# A helical minibinder against bacterial oxaloacetate decarboxylase

The site on bacterial oxaloacetate decarboxylase posed a problem of mixed chemistry. Its strands and loops presented greasy methionine, leucine and proline side chains alongside threonine hydroxyls, charged groups and exposed backbone. A binder had to cover the nonpolar patches without stranding the polar atoms between them. All structures and binding effects described here were predicted by computation, and none is an experimental observation.

The target sequence was: MVKVSDGGDISQLTAATPSSAPVQVAAPAGTGTPVTAPLAGTIWKVIVSEGQTVAAGDVLLILETMKMETEIRAAQAGTVRGIAVKSGDAVAVGDTLLTLA

The starting binder, 88 residues long, was: DSRAELRYLMRRAKKAFQRLVDQMVAGGKPSPEFERLVRRLERALDEVERFLERQPDSIDESDRKKAEEFVSNLRAHIEQLREAAANS

Co-folded model of the target and the binder:
Amino acid sequence: MVKVSDGGDISQLTAATPSSAPVQVAAPAGTGTPVTAPLAGTIWKVIVSEGQTVAAGDVLLILETMKMETEIRAAQAGTVRGIAVKSGDAVAVGDTLLTLA
Amino acid sequence: DSRAELRYLMRRAKKAFQRLVDQMVAGGKPSPEFERLVRRLERALDEVERFLERQPDSIDESDRKKAEEFVSNLRAHIEQLREAAANS
């Protein structure tokens, strides 16, 4: 029961392996530099899409803070991975918004 | 003209603020560079305030209120960024 026929076959494989196992593929999902919120606020608009390539200085998303739109720009070139926020989400300083790989 | 000058001063302040935000995104921490950027932004905000205190004739009340709110909000953001940098 526990190993196979409960809430799905994936319960023992997917949950355990993909996030922690790739020692031999030293490139973890979301490898690269996380982009974190420098200010608390609300996500106004996410400009980029998953998998999009950006250059340093490109706008990734717009954060609304105290009725002011603040651009969150890429500190370096990379590919957008793991977008963790959407328009309307509240964020605090240090919350991960996305990863550049 | 006064309206164009106000917009110019506010744009300079916004650019100075954006540079500070960019540094925080790049891994901000207390540093001489962080303090330099803060000081640059504070000077730009002082310029907006001094301009408004001269009460230029062509600035209507709506634009004046927007500029005053702009300055107030950016000063509050400076404090938030100082706290964030200090906690890094």

The binder met the site with its first and third helices. At each step, a script mutated the incumbent, meaning the best design so far, and the variant was compared with it.

## The strand and the methionine loop

In step 1, Gln18 to Leu in helix 1 was paired with Phe70 to Asp in helix 3. Gln18 had hydrogen-bonded to the backbone of target Glu71 and rested against target Arg73, while Phe70 lay on target Met68. The variant ranked far worse, and no reliable binding mode emerged. Leucine cannot make that hydrogen bond and aspartate is a poor neighbour for methionine, so either could have been responsible.

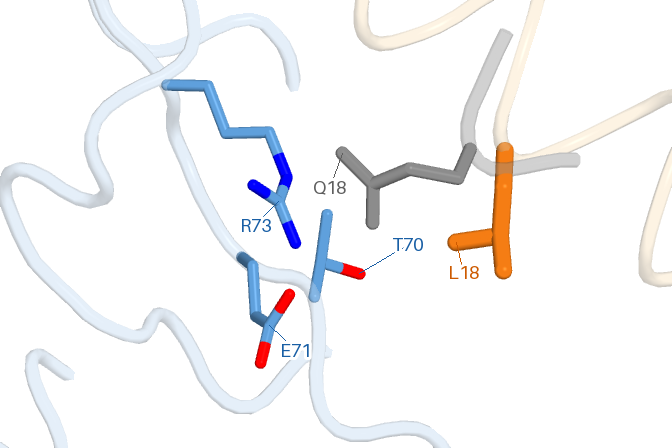
Gln18 to Leu near target Thr70, Glu71 and Arg73, with the old side chain gray, the new one orange and target residues blue. Each close-up shows one of several predicted models, with close polar atoms joined by dashes; some don't hold up in repeat predictions, and the text doesn't count them.

Step 2 combined Phe17 to Leu with Val21 to Gln, both in helix 1. The phenylalanine had covered target Met68 and Thr70, and the valine also touched that threonine. This design came out far behind in the prediction and could not be placed on the target with confidence. Losing a ring while adding a polar group may have disrupted the nonpolar face of the helix.

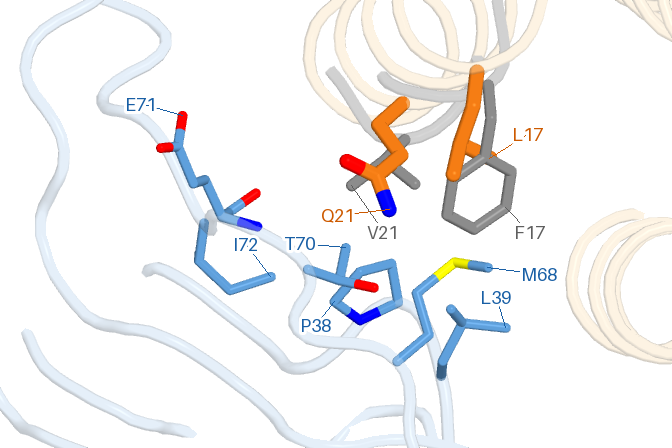
Val21 to Gln and Phe17 to Leu, laid onto the earlier design's pose, near target Pro38, Leu39, Met68 and Thr70.

Step 3 changed Phe17 to Tyr, again over target Met68 and Thr70, and Ile59 to Leu, in a loop with no steady target contact. The variant ranked better and became the incumbent. Tyr17 kept both contacts and hydrogen-bonded to target Thr70, and both it and binder His77 now reached target Leu39. A ring bearing a hydroxyl plausibly suited this partly polar patch, although Leu59, still away from the target, was never tested separately.

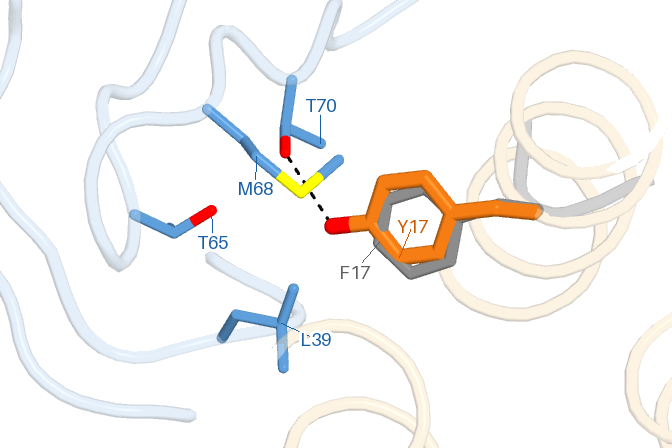
Phe17 to Tyr among target Leu39, Thr65, Met68 and Thr70.

Lys14 to Ala and Phe70 to Met made up step 4. Lys14, in helix 1, had lain along target Met68 and hydrogen-bonded to the backbone of target Glu69; Phe70 by now only grazed that methionine. The pair was predicted to be harmful. Neither replacement held a steady contact, and Tyr17 lost target Leu39 and Met68. Binder Asn73 picked up the methionine, but apparently could not compensate.

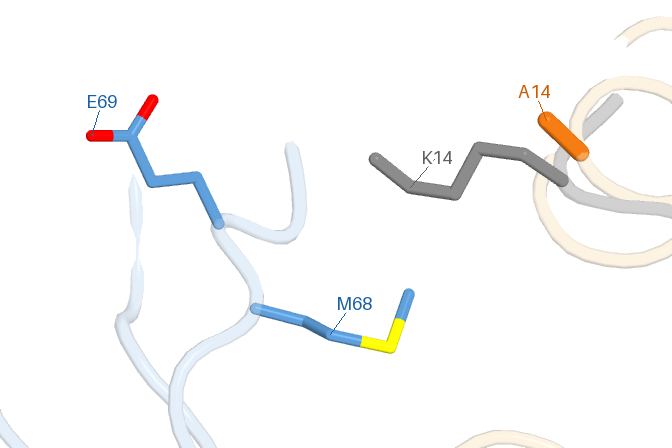
Lys14 to Ala beside target Met68 and Glu69.

## The margins and the proline patch

Step 5 introduced Met10 to Glu in helix 1 and Arg82 to Ile in helix 3, neither at a position in steady contact with the target. The ranking was essentially unchanged, and the incumbent stayed. The new residues also remained clear of the target, which probably explained the tolerance, although binder Gln18 and Asn73 each lost some packing.

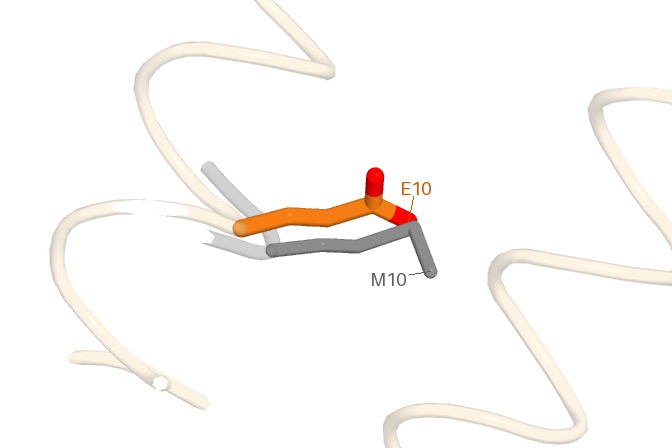
Met10 to Glu, with no target residue near enough to be drawn.

In step 6, helix 1 received Asp22 to Tyr and Met24 to Leu. Asp22 had formed a salt bridge with target Arg73, whereas Met24 only brushed target Pro38. The variant fell far behind in the prediction. Tyr22 lay against target Gly57 and Arg73 and Leu24 settled on the proline, but the salt bridge was gone, as were the Lys14 hydrogen bond and the contact of Gln18 with the arginine. The added packing seemed a poor exchange for these interactions.

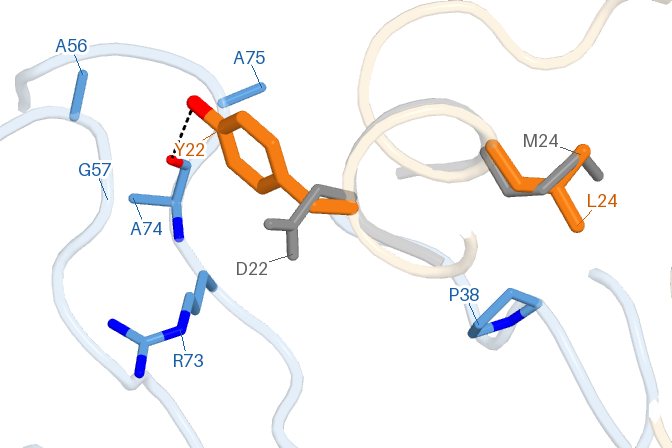
Asp22 to Tyr and Met24 to Leu near target Pro38, Gly57 and Arg73.

Step 7 comprised Val21 to Phe, over target Thr70, and Leu81 to Phe, where helix 3 met target Pro38 and Leu39. It ranked far worse. Phe81 kept the same partners, and Phe21 spread across target Pro38, Leu63, Thr70, Glu71 and Ile72. Tyr17, however, lost its hydrogen bond and its contact with target Leu39, suggesting that the extra bulk had crowded it.

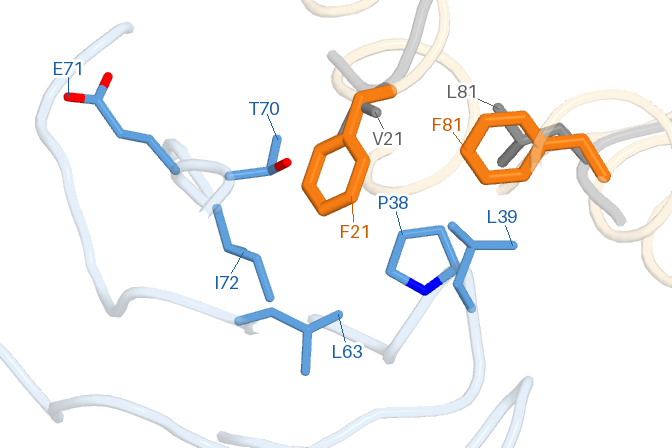
Val21 to Phe and Leu81 to Phe near target Pro38, Leu39, Leu63 and Thr70.

Step 8 joined Met24 to Val, at the light contact with target Pro38, to His77 to Leu in helix 3. The histidine had touched target Leu39, Thr65 and Met66 and hydrogen-bonded to the threonine. This variant came out ahead in the prediction, and both mutations were carried forward. Val24 sat against the proline, Leu77 kept the histidine's neighbours and added target Met68, and binder Phe70 packed on that methionine. A closer nonpolar fit may have outweighed the lost hydrogen bond and some lost packing at target Pro38 and Leu39, though the credit could not be divided between the mutations.

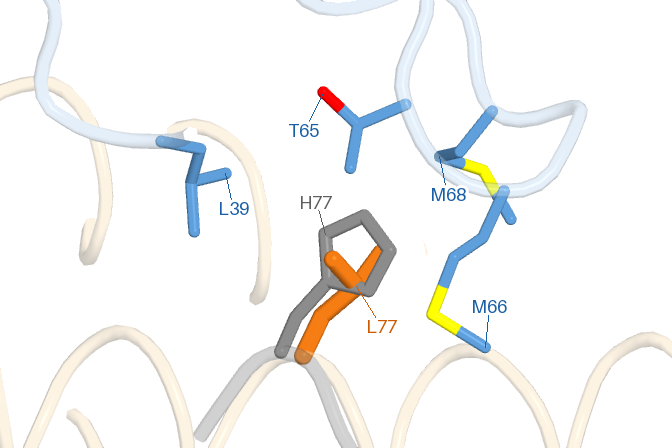
His77 to Leu among target Leu39, Thr65, Met66 and Met68.

## Helix 1 along the strand

For step 9, Ala26 to Val altered a helix 1 residue that skimmed target Ala75, and Glu61 to Arg altered a helix 3 residue with no steady contact. The design ranked worse. Val26 packed against the alanine and Arg61 stayed off the target, while binder Val25 lost target Ile72. The larger side chain at 26 may have nudged the helix out of place.

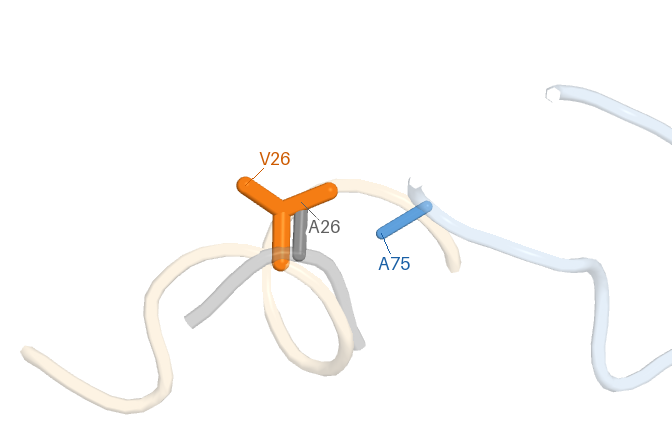
Ala26 to Val beside target Ala75.

Step 10 brought back Gln18 to Leu, this time with Val21 to Asn. Gln18 had held the backbone of target Glu71 and packed against that residue and Arg73; Val21 rested on target Thr70. The prediction put the variant far behind, with no dependable docked arrangement. Replacing a hydrogen-bonding residue with a greasy one, and a greasy one with a polar one, probably mismatched the strand, but neither change was isolated.

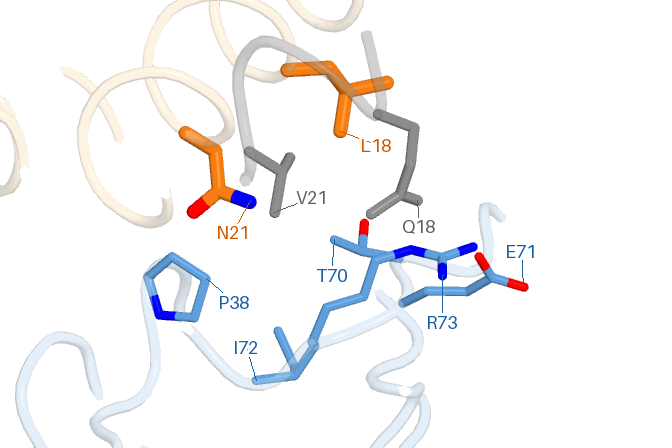
Val21 to Asn and Gln18 to Leu near target Thr70, Glu71, Ile72 and Arg73.

## The outer positions of helix 3

Step 11 made Ser72 to Arg, at a position without steady contact, and Gln80 to Ser, where the glutamine lightly touched target Leu39, Thr65 and Met66. The pair was predicted to be harmless but no improvement, and was not kept. Arg72 found no partner and Ser80 only grazed the leucine, so little seemed to depend on either position.

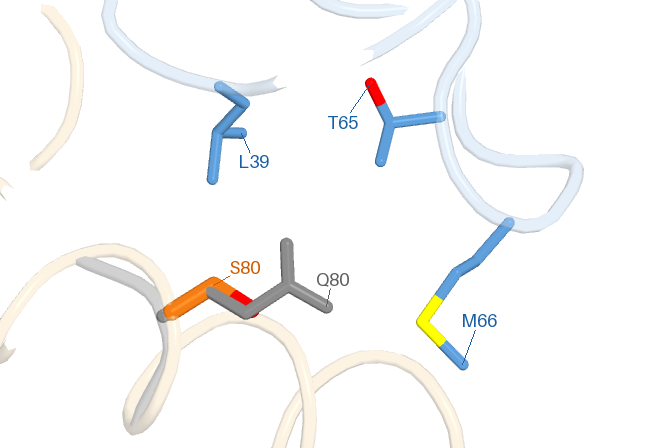
Gln80 to Ser near target Leu39, Thr65 and Met66.

Glu61 to Arg returned in step 12 alongside Ala67 to Gly; neither original residue had a steady target contact. The variant ranked level with the incumbent, which was retained. Both replacements stayed off the target, and binder Gln80 regained packing on target Leu39. The tolerance of Arg61 here pointed to Val26 as the likelier liability in step 9.

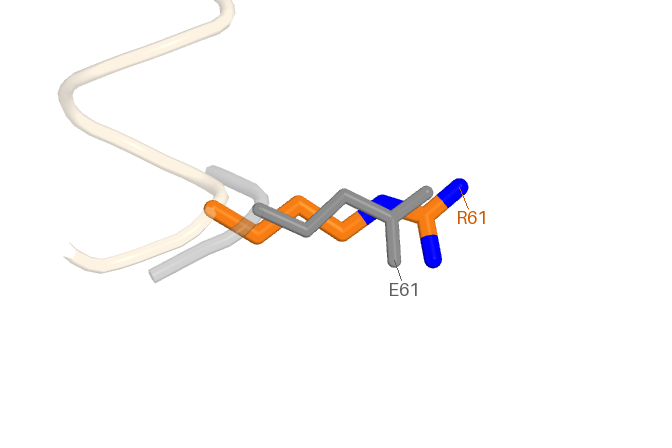
Glu61 to Arg, with no target residue within drawing range.

Step 13 shortened two binder side chains: Glu69 to Asp, at the salt bridge with target Lys67, and Gln80 to Asn, at the faint contact with target Leu39, Thr65 and Met66. The ranking hardly moved, and the incumbent remained. Asp69 made no steady contact, and Asn80 brushed the leucine and methionine. This salt bridge therefore appeared dispensable, perhaps because water competed for its charges.

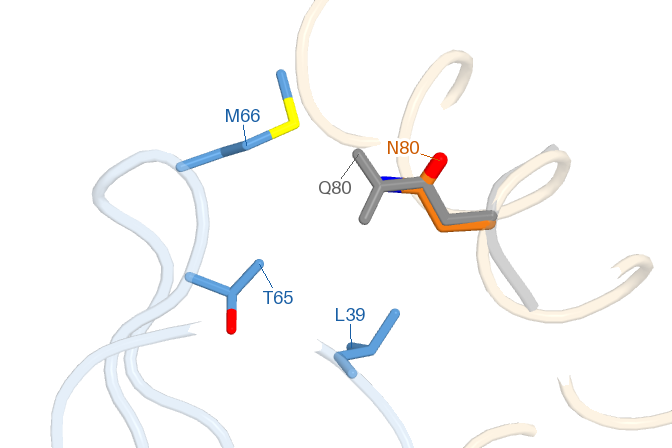
Gln80 to Asn near target Leu39, Thr65 and Met66.

## Packing around the proline and methionines

Step 14 tried Val25 to Met in helix 1, over target Pro38 and Ile72, with Leu74 to Met in helix 3, over target Met68. The design came out behind in the prediction. Both new methionines kept their predecessors' partners, but binder Val24 lost the proline. The contacts explained little else; flexible chains may have fitted less snugly than branched ones.

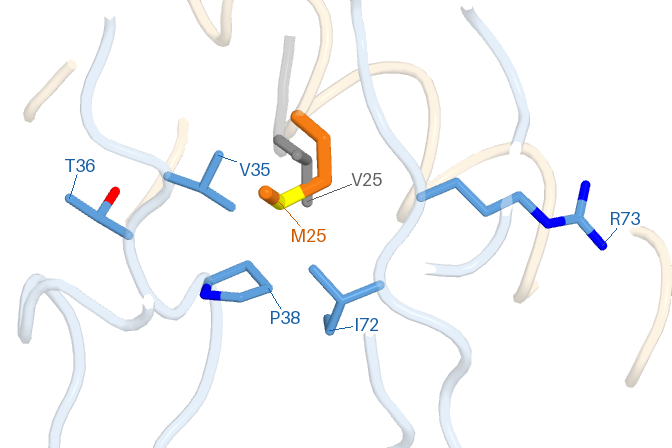
Val25 to Met near target Val35, Pro38 and Ile72.

In step 15, Asn73 to Trp accompanied Leu81 to Met. Asn73, in helix 3, had packed on target Met66 and hydrogen-bonded to its backbone, and Leu81 touched target Leu39. The combination was predicted to be harmful. Met81 kept its contact, while Trp73 covered target Met66, Lys67 and Met68 without the hydrogen bond. Tyr17 exchanged target Met68 for Leu39, and the salt bridge to target Lys67 disappeared. The large ring may have displaced better-fitting neighbours.

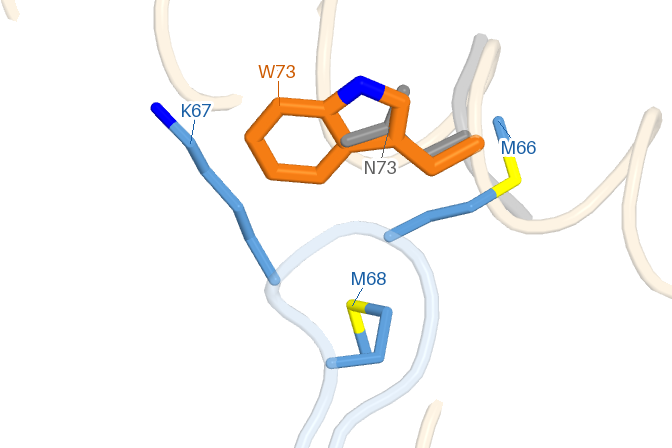
Asn73 to Trp beside target Met66, Lys67 and Met68.

Step 16 paired Asp22 to Leu, at the salt bridge with target Arg73, with Leu74 to Phe, on target Met68. It ranked far worse. Leu22 merely skimmed target Arg73 and Ala74, and although Phe74 still touched the methionine, Tyr17 no longer did. As in step 6, Lys14 lost its hydrogen bond and Gln18 left the arginine, suggesting that Asp22 helped hold helix 1 against the strand.

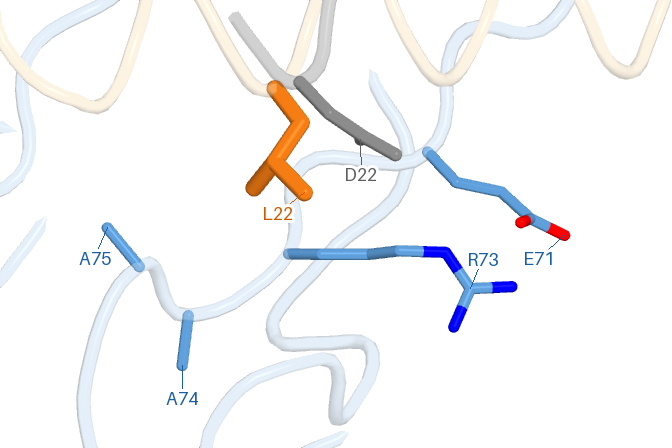
Asp22 to Leu near target Glu71, Arg73, Ala74 and Ala75.

## What the target asked of a binder

The best design came from step 8 and carried Phe17 to Tyr, Met24 to Val, Ile59 to Leu and His77 to Leu. It ranked far better than the start, and its interface was predicted with confidence.

Its sequence was: DSRAELRYLMRRAKKAYQRLVDQVVAGGKPSPEFERLVRRLERALDEVERFLERQPDSLDESDRKKAEEFVSNLRALIEQLREAAANS

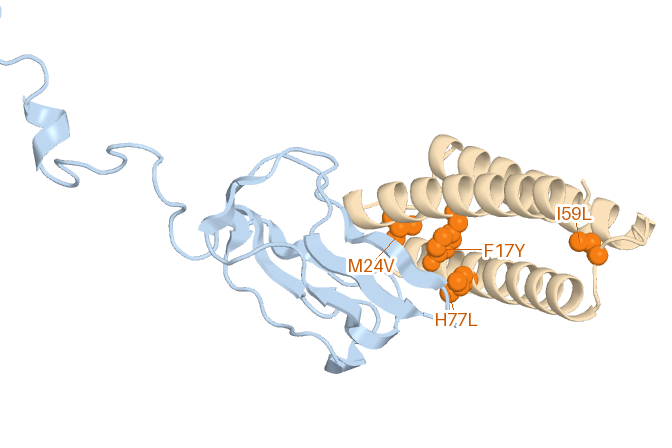
The final complex, with the target pale blue, the binder pale orange and side chains that differ from the start as orange spheres.

Because mutations came in pairs, the preferences at single positions remained inferences. The predictions favored a closely fitted nonpolar surface on the binder: Leu77 among target Leu39, Thr65, Met66 and Met68, Phe70 and Leu74 on target Met68, and Leu81 on target Leu39. In helix 1 they favored compact valines, at 21 over target Thr70 and at 24 and 25 over target Pro38.

They also favored specific polar partners around that surface. Binder Tyr17 supplied both a ring and a hydrogen bond to target Thr70, Asp22 paired with target Arg73, and Lys14, Gln18 and Asn73 bonded to exposed target backbone. Binder positions 10, 61, 67, 69, 72, 80 and 82 tolerated the changes tried.

The predictions disfavored variants that removed those polar anchors, made binder position 21 polar, or put larger or more flexible side chains at 21, 25, 26, 73, 74 or 81. Broader contact by one residue repeatedly came at a neighbour's expense, and fit appeared to matter more than bulk.